Interviewer: The target is the Activator of Hsp90 ATPase homologue 1/2-like C-terminal domain-containing protein from Flavobacteriales: MKTRNLIQELYFNVDPYVFYTALLTKKEHELFTGSEANISDALNTEFSAYSNYIKGRNVLLDPGKLIVQEWRAVEEHWPDYHYSTVQFKLKKLDNGTHLTFIHKGIPELYFESISNGWNDYYWEPLKKYFNRLAAQ

The starting nanobody, numbered sequentially along its chain, is: QVQLQESGGGLVQAGGSLRLSCAASGSSVSDYMMGWYRQAPGKLRELVAAIFSSGSTVYADSVKGRFTISRDNAKNTVYLQMNSLKAEDTAVYYCNAKLQLGWRSTDYWGQGTQVTVSS

A model of the two together, with the target as the first chain:
Amino acid sequence: MKTRNLIQELYFNVDPYVFYTALLTKKEHELFTGSEANISDALNTEFSAYSNYIKGRNVLLDPGKLIVQEWRAVEEHWPDYHYSTVQFKLKKLDNGTHLTFIHKGIPELYFESISNGWNDYYWEPLKKYFNRLAAQ
Amino acid sequence: QVQLQESGGGLVQAGGSLRLSCAASGSSVSDYMMGWYRQAPGKLRELVAAIFSSGSTVYADSVKGRFTISRDNAKNTVYLQMNSLKAEDTAVYYCNAKLQLGWRSTDYWGQGTQVTVSS
């Protein structure tokens, strides 16, 4: 099966620990996505997001610095045995977070959908969520 | 498919309580993420509370501890109990049913009900 890798660089106006916690706290994840998630900040735990469209496992966690997960979407032609890998590398930059996001092993058939999906269903919702937090 | 009708809005004094109801027809509320959203003039619509098909709930920080979402499957109705109301809670409140399909969702909306909190 052919796969492709994705790298994105982003900036968010929150401390790296705030970003880290938003991604790994069930209720925060549900607030910014508007969809059910079952996720925690525990190592070697399985997670789901977007009402079980996304499934994975936390593989390596360094609070406020690094999240590494096995990751898949539930799609007809995504093989049941295949997990891609995502890394969220977080660095403090000014008063916010510089994110280096790396997604390796995306099935080629779904690459454009997944690439656009990270922007539309994670990065933009997170920016809106963090703006709402700042206004409170 | 699913049709939603809100009721229970109105004028209330700060510190008071209201209970909003969302009656559904055409499908069972237990098959959807059911949510309450609100929109104040000049602002974007925001999620207030949701109850997922699993029964798990989520609340916006601004209402946590004051509002409670609940679901009665026998009556096919979702409720929002709003206590300790504040002026900033003034908005049109909308019931929403969401069905997730991949990244995308299909949203069904009620007509909205006005909540006005006076001091």

Designer: All structures and binding effects here are computed, and none has been measured.

Interviewer: Does p.Ser28Thr, in CDR1, make this nanobody a better binder?

Designer: No, predicted binding is about the same. Neither serine nor threonine keeps a steady contact with the target, so the extra methyl group probably has nothing to act on. The starting design stays as the reference, the best so far, on which each step builds.

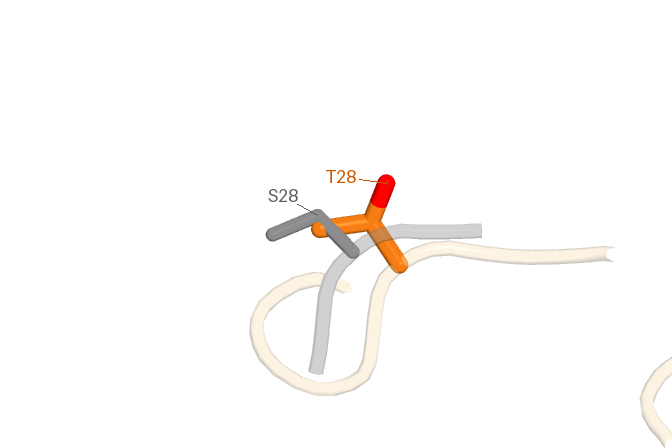
Close-up of p.Ser28Thr, with the old side chain gray and the new one orange; target residues, otherwise blue, are too distant to appear. Here and below, any dashes link polar atoms that lie close in one sampled model; the discussion ignores those that don't recur across predictions.

Interviewer: Might p.Trp103Val, in CDR3, be expected to bind more poorly?

Designer: Yes, far poorer binding is expected. The tryptophan lies against a largely hydrophobic target patch that includes Tyr53, Ile54, Trp71, Ile114 and Tyr121. Valine is probably too short to reach across it, and the variant cannot be placed reliably on the target.

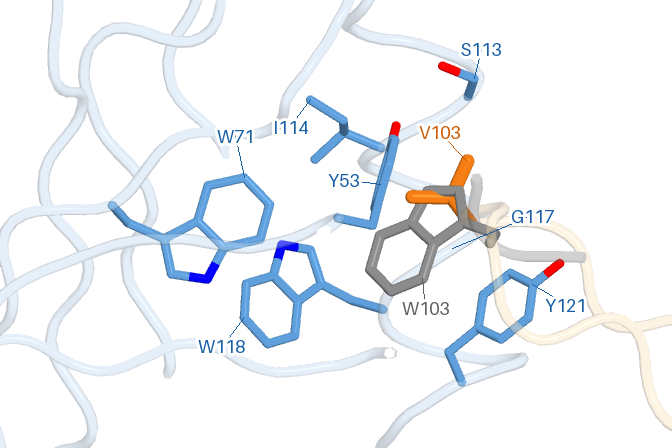
The p.Trp103Val site, with target residues including Tyr53, Trp71, Ile114 and Tyr121.

Interviewer: True or false: p.Gly102Ala strengthens binding.

Designer: False; predicted binding gets weaker. This CDR3 glycine only grazes the target's Tyr50 and Tyr53, yet with alanine the binder's placement becomes uncertain. The loop may need glycine's backbone freedom, or lack room for a methyl group.

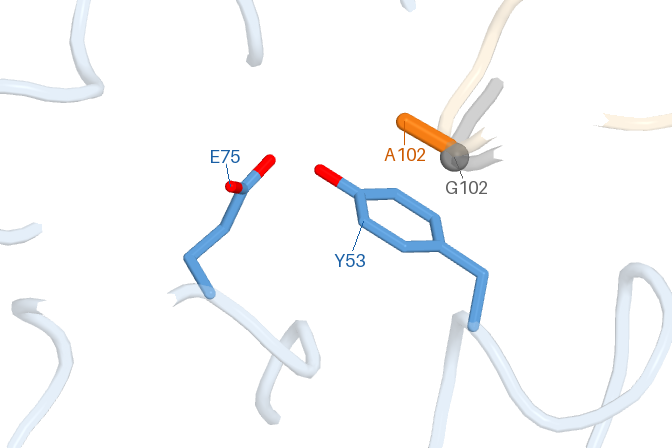
The p.Gly102Ala site, with target Tyr53 and Glu75.

Interviewer: Would p.Ser56Phe, in CDR2, compromise the binder's hold?

Designer: Yes, a weaker hold is predicted. Serine brushes the target's Lys26 and Glu36, while the phenylalanine variant has no dependable binding arrangement. A bulky nonpolar ring may be ill suited to these charged neighbours.

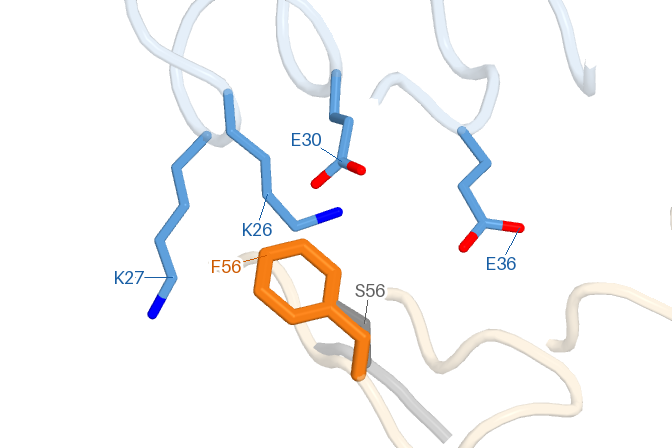
The p.Ser56Phe variant laid onto the earlier pose, with target Lys26, Lys27, Glu30 and Glu36.

Interviewer: Would you label p.Trp103Glu a gain, a loss or neutral?

Designer: A large predicted loss. Where tryptophan covered the target's aromatic and aliphatic side chains, glutamate leaves no clear picture of the complex. Stripping water from a carboxylate to bury it in that patch is probably costly.

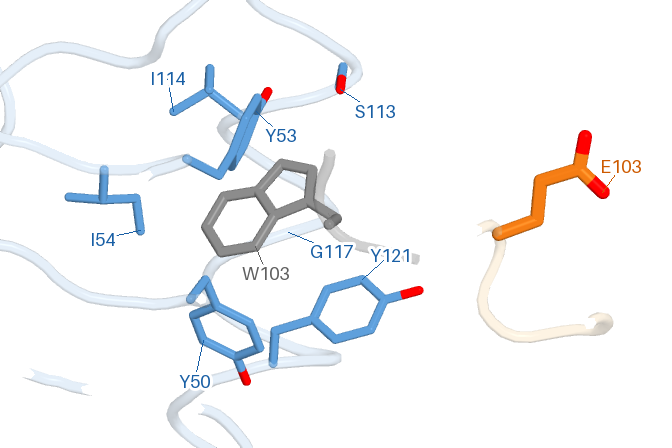
The p.Trp103Glu variant laid onto the earlier pose, with target residues including Tyr50, Tyr53, Ile114 and Tyr121.

Interviewer: Is binding enhanced by p.Thr106Arg, in CDR3?

Designer: Yes, it is predicted to be enhanced, and this becomes the reference. Neither threonine nor arginine steadily touches the target, but the binder's Lys98 gains a hydrogen bond to the backbone of target Gly34. The benefit may therefore be indirect, through the way CDR3 sits.

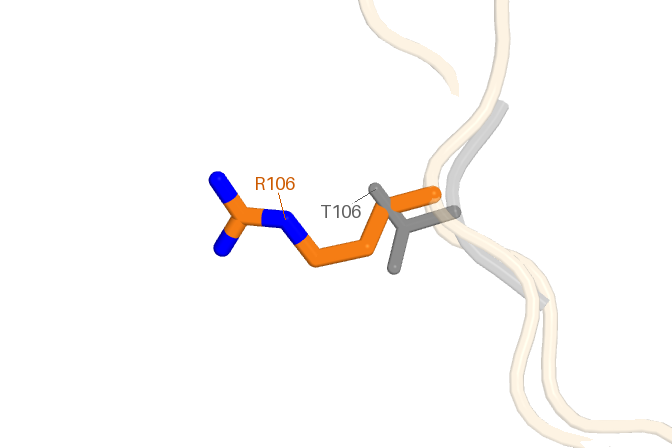
The p.Thr106Arg site, with no target residue near enough to draw.

Interviewer: Does p.Met33Glu, in CDR1, make it a better binder?

Designer: Yes, it does in the predictions, so the change is carried forward. Methionine only skimmed target Gly34, whereas glutamate sits near target Glu36, a like charge that would ordinarily repel it. The binder's Lys98 also trades its hydrogen bond with Gly34 for packing. These contacts don't explain the improvement.

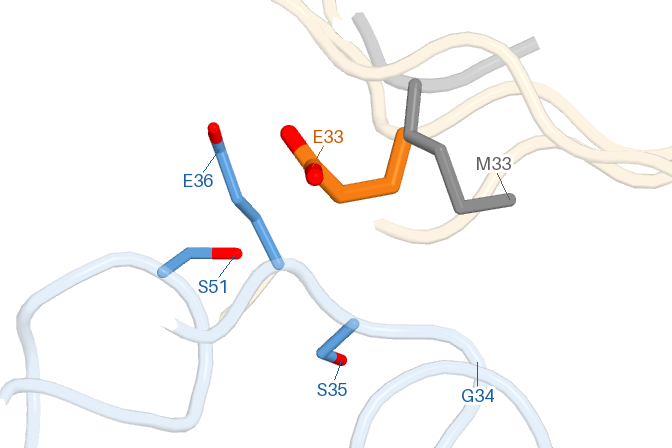
The p.Met33Glu site, with target Gly34, Ser35, Glu36 and Ser51.

Interviewer: Might p.Val58Leu, in CDR2, bind more poorly?

Designer: Yes, poorer binding is expected. Both side chains rest on Lys27, Glu30 and Leu31 in a target helix, so no partner is lost. The compact, beta-branched valine may simply match that surface more closely.

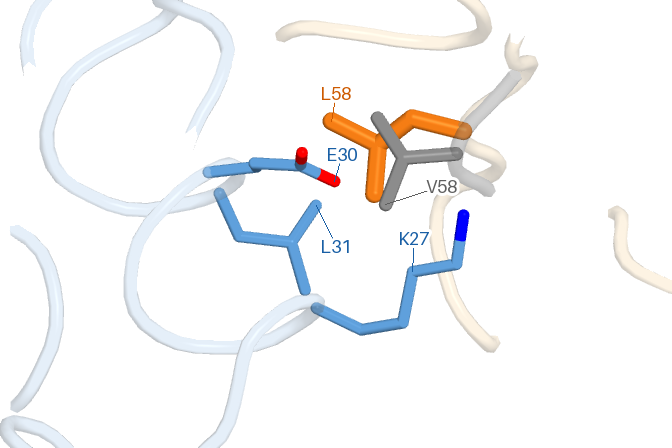
The p.Val58Leu site, with target Lys27, Glu30 and Leu31.

Interviewer: True or false: p.Phe52Leu, also in CDR2, strengthens binding.

Designer: False; computed binding gets much weaker. Phenylalanine lies across the target's Glu30, Ser35 and Glu36, and with leucine the binder finds no convincing position. Hydrophobicity alone seems insufficient, perhaps because a flat ring fits this surface better.

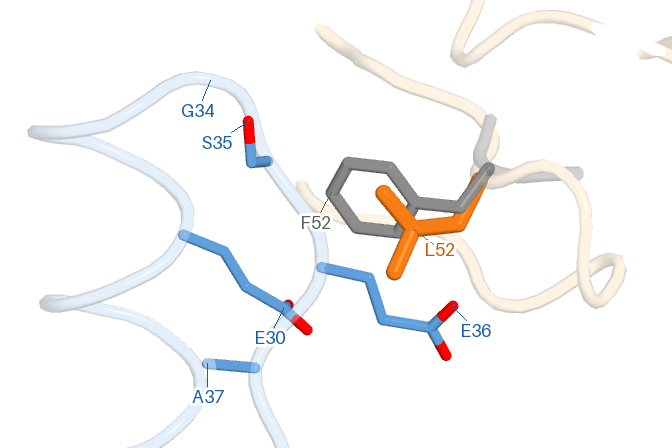
The p.Phe52Leu variant laid onto the earlier pose, with target residues including Glu30, Ser35 and Glu36.

Interviewer: Would p.Lys98Thr, in CDR3, loosen the hold?

Designer: Yes, it is predicted to loosen greatly. Lysine presses against Gly34 in a target loop, while threonine makes no lasting contact. The shorter side chain probably cannot span the gap, and it also gives up the positive charge.

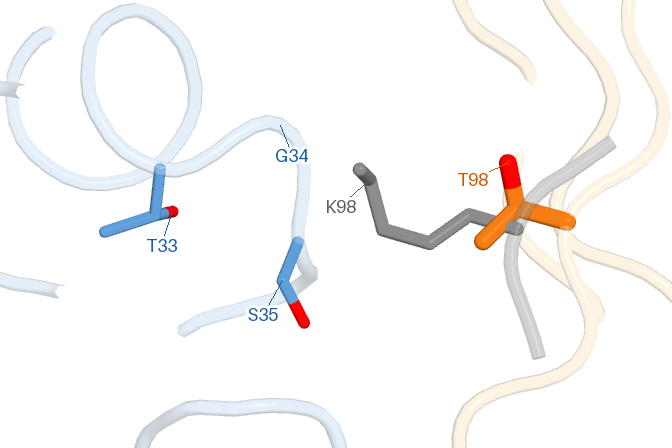
The p.Lys98Thr site, with target Thr33, Gly34 and Ser35.

Interviewer: Gain, loss or neutral for p.Ser54Lys, in CDR2?

Designer: A predicted loss, and a large one. Serine hydrogen-bonds to target Glu36. Lysine could in principle pair with that acid, but it settles on no target residue, so it seems to give up a well-placed bond for nothing in return.

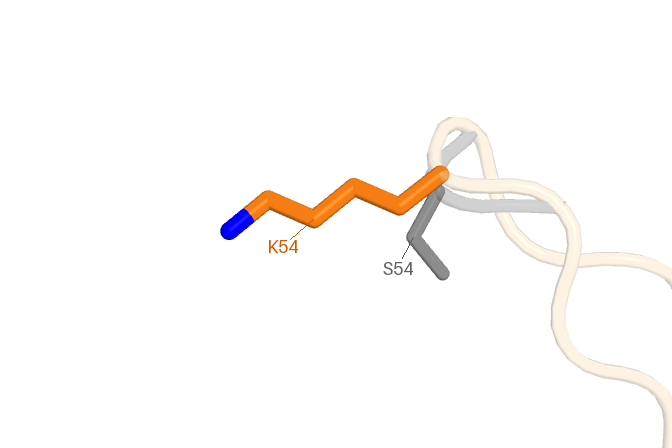
The p.Ser54Lys site, with the old binder laid onto the new pose and no target residue near enough to draw.

Interviewer: Is binding enhanced by p.Lys98His?

Designer: No, modelled binding is diminished. Histidine forms a hydrogen bond to target Ser35 in place of lysine's packing against Gly34. That apparently falls short of replacing what lysine's reach or charge provides.

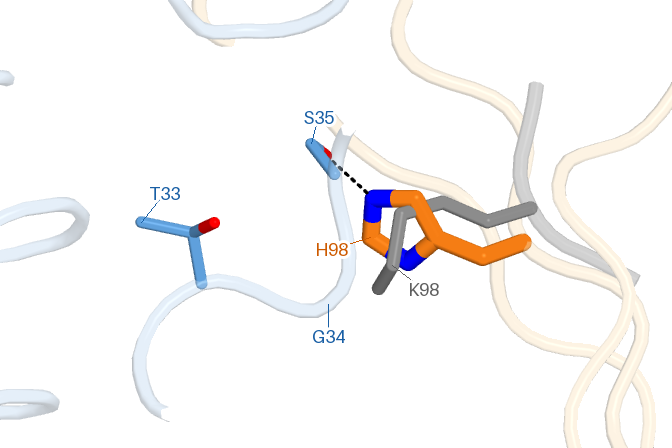
The p.Lys98His site, with target Thr33, Gly34 and Ser35.

Interviewer: Does p.Trp103Met make a better binder?

Designer: Yes, better binding is predicted, and this is the new reference. Methionine keeps the target's Tyr53, Ser113 and Ile114 as partners, gives up Ile54, Trp71, Gly117, Tyr121 and Tyr122, and adds Glu75 and Tyr110. Hydrogen bonds now link its backbone to Tyr53 and Glu75, and the binder's Glu33 gains packing and a hydrogen bond with target Ser35. A long, flexible nonpolar side chain may cover enough of the patch while letting the loop settle differently.

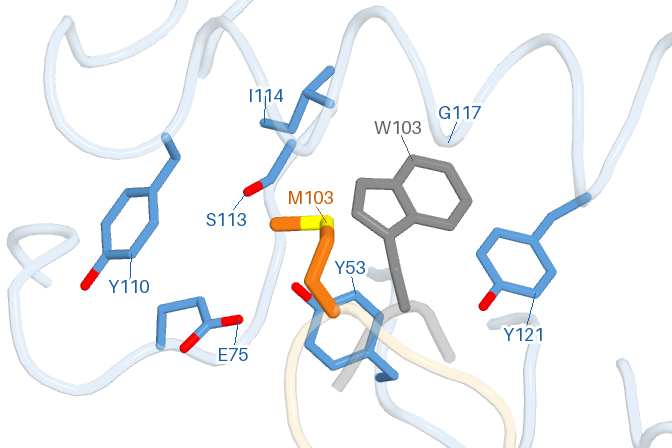
The p.Trp103Met site, with target residues including Tyr53, Glu75, Tyr110 and Ile114.

Interviewer: Might p.Phe52Tyr be expected to bind more poorly?

Designer: Yes, much poorer binding is expected. Tyrosine meets the same target residues as phenylalanine, Glu30, Ser35 and Glu36, so the contacts leave the drop unexplained. Possibly the added hydroxyl is crowded, or buried without a partner.

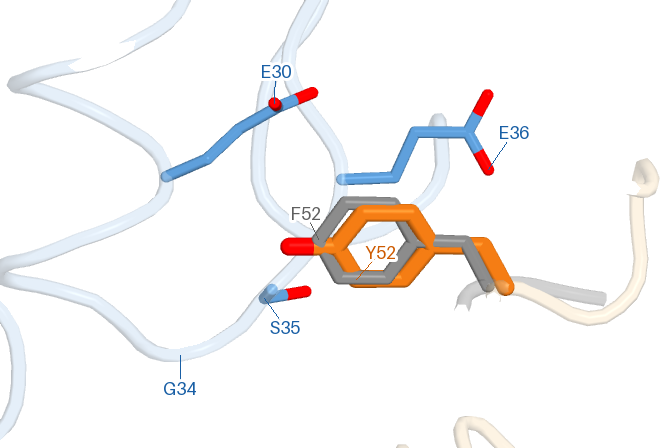
The p.Phe52Tyr site, with target Glu30, Gly34, Ser35 and Glu36.

Interviewer: True or false: p.Ser56Asn strengthens binding.

Designer: False; predicted binding is essentially unchanged, and the reference stays. Asparagine hydrogen-bonds to target Glu36, which serine hardly reached. Meanwhile, the binder's Glu33 loses its grip on target Ser35 and bonds to target Ser51, so gains and losses may cancel.

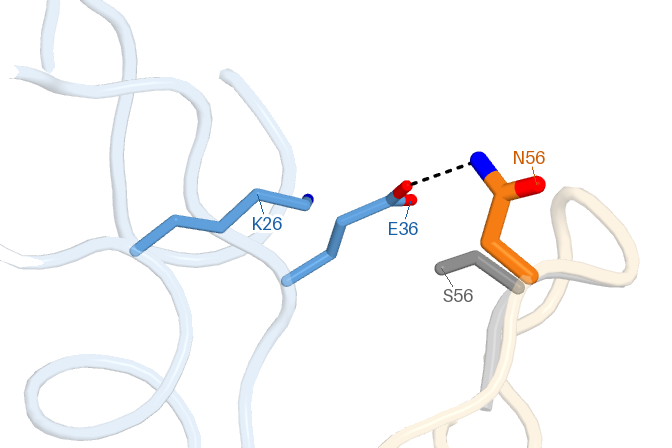
The p.Ser56Asn site, with target Lys26 and Glu36.

Interviewer: Would p.Ser54Arg compromise the hold?

Designer: Unlikely; the predicted hold stays about the same, and the change is not kept. In place of serine's hydrogen bond to target Glu36, arginine makes a salt bridge with it, lies against it and target Asn52, and hydrogen-bonds to target Ser51. The binder's Ser56 also bonds to Glu36, but its Glu33 lets go of target Ser35, which may offset those gains. Lysine found no such partners in an earlier reference, so positive charge alone doesn't seem to decide the outcome here.

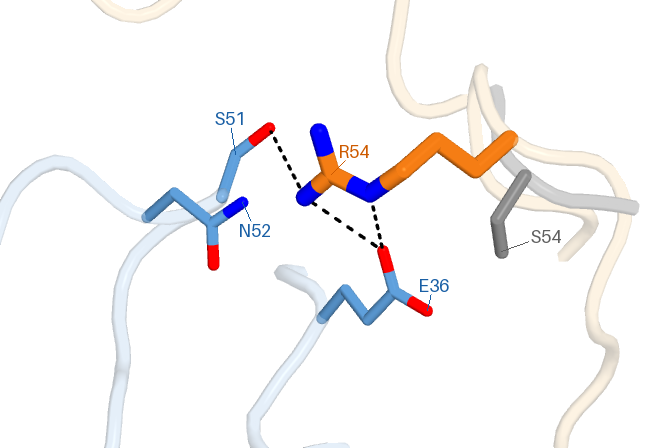
The p.Ser54Arg site, with target Glu36, Ser51 and Asn52.

Interviewer: Which design comes out best over all these steps?

Designer: The one carrying p.Met33Glu/p.Trp103Met/p.Thr106Arg. It is predicted to bind far better than the starting nanobody, with a confidently modelled interface. Its sequence is: QVQLQESGGGLVQAGGSLRLSCAASGSSVSDYEMGWYRQAPGKLRELVAAIFSSGSTVYADSVKGRFTISRDNAKNTVYLQMNSLKAEDTAVYYCNAKLQLGMRSRDYWGQGTQVTVSS

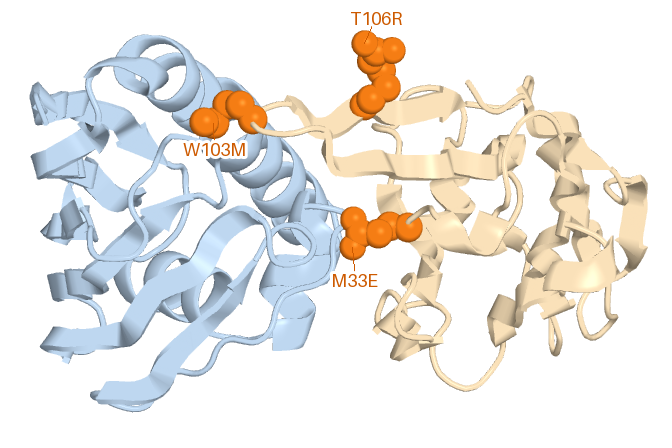
The whole final complex, with the target pale blue, the binder pale orange and the side chains of p.Met33Glu/p.Trp103Met/p.Thr106Arg as orange spheres.

Interviewer: What does this target want from a binder?

Designer: Along the target's stretch from Lys27 to Glu36, the predictions favor a close fit from the binder: an unsubstituted aromatic ring at Phe52, a compact Val58 and a long Lys98 reaching target Gly34. Binder position 54 does best when it engages target Glu36, as serine and arginine both do.

At the patch around target Tyr53 and Ile114, they favor a sizeable nonpolar residue at binder position 103, methionine over tryptophan, with glycine before it. The binder's Glu33 and Arg106 are favored too, for less clear reasons. Its Gln100, Ser105 and framework residues Leu44 to Leu47 also touch the target, but their preferences are untested.

The predictions argue against valine or glutamate at binder position 103, alanine at 102, leucine or tyrosine at 52, lysine at 54, phenylalanine at 56, leucine at 58, and threonine or histidine at 98. They also suggest weighing any new hydrogen bond or salt bridge against what is lost elsewhere in the interface.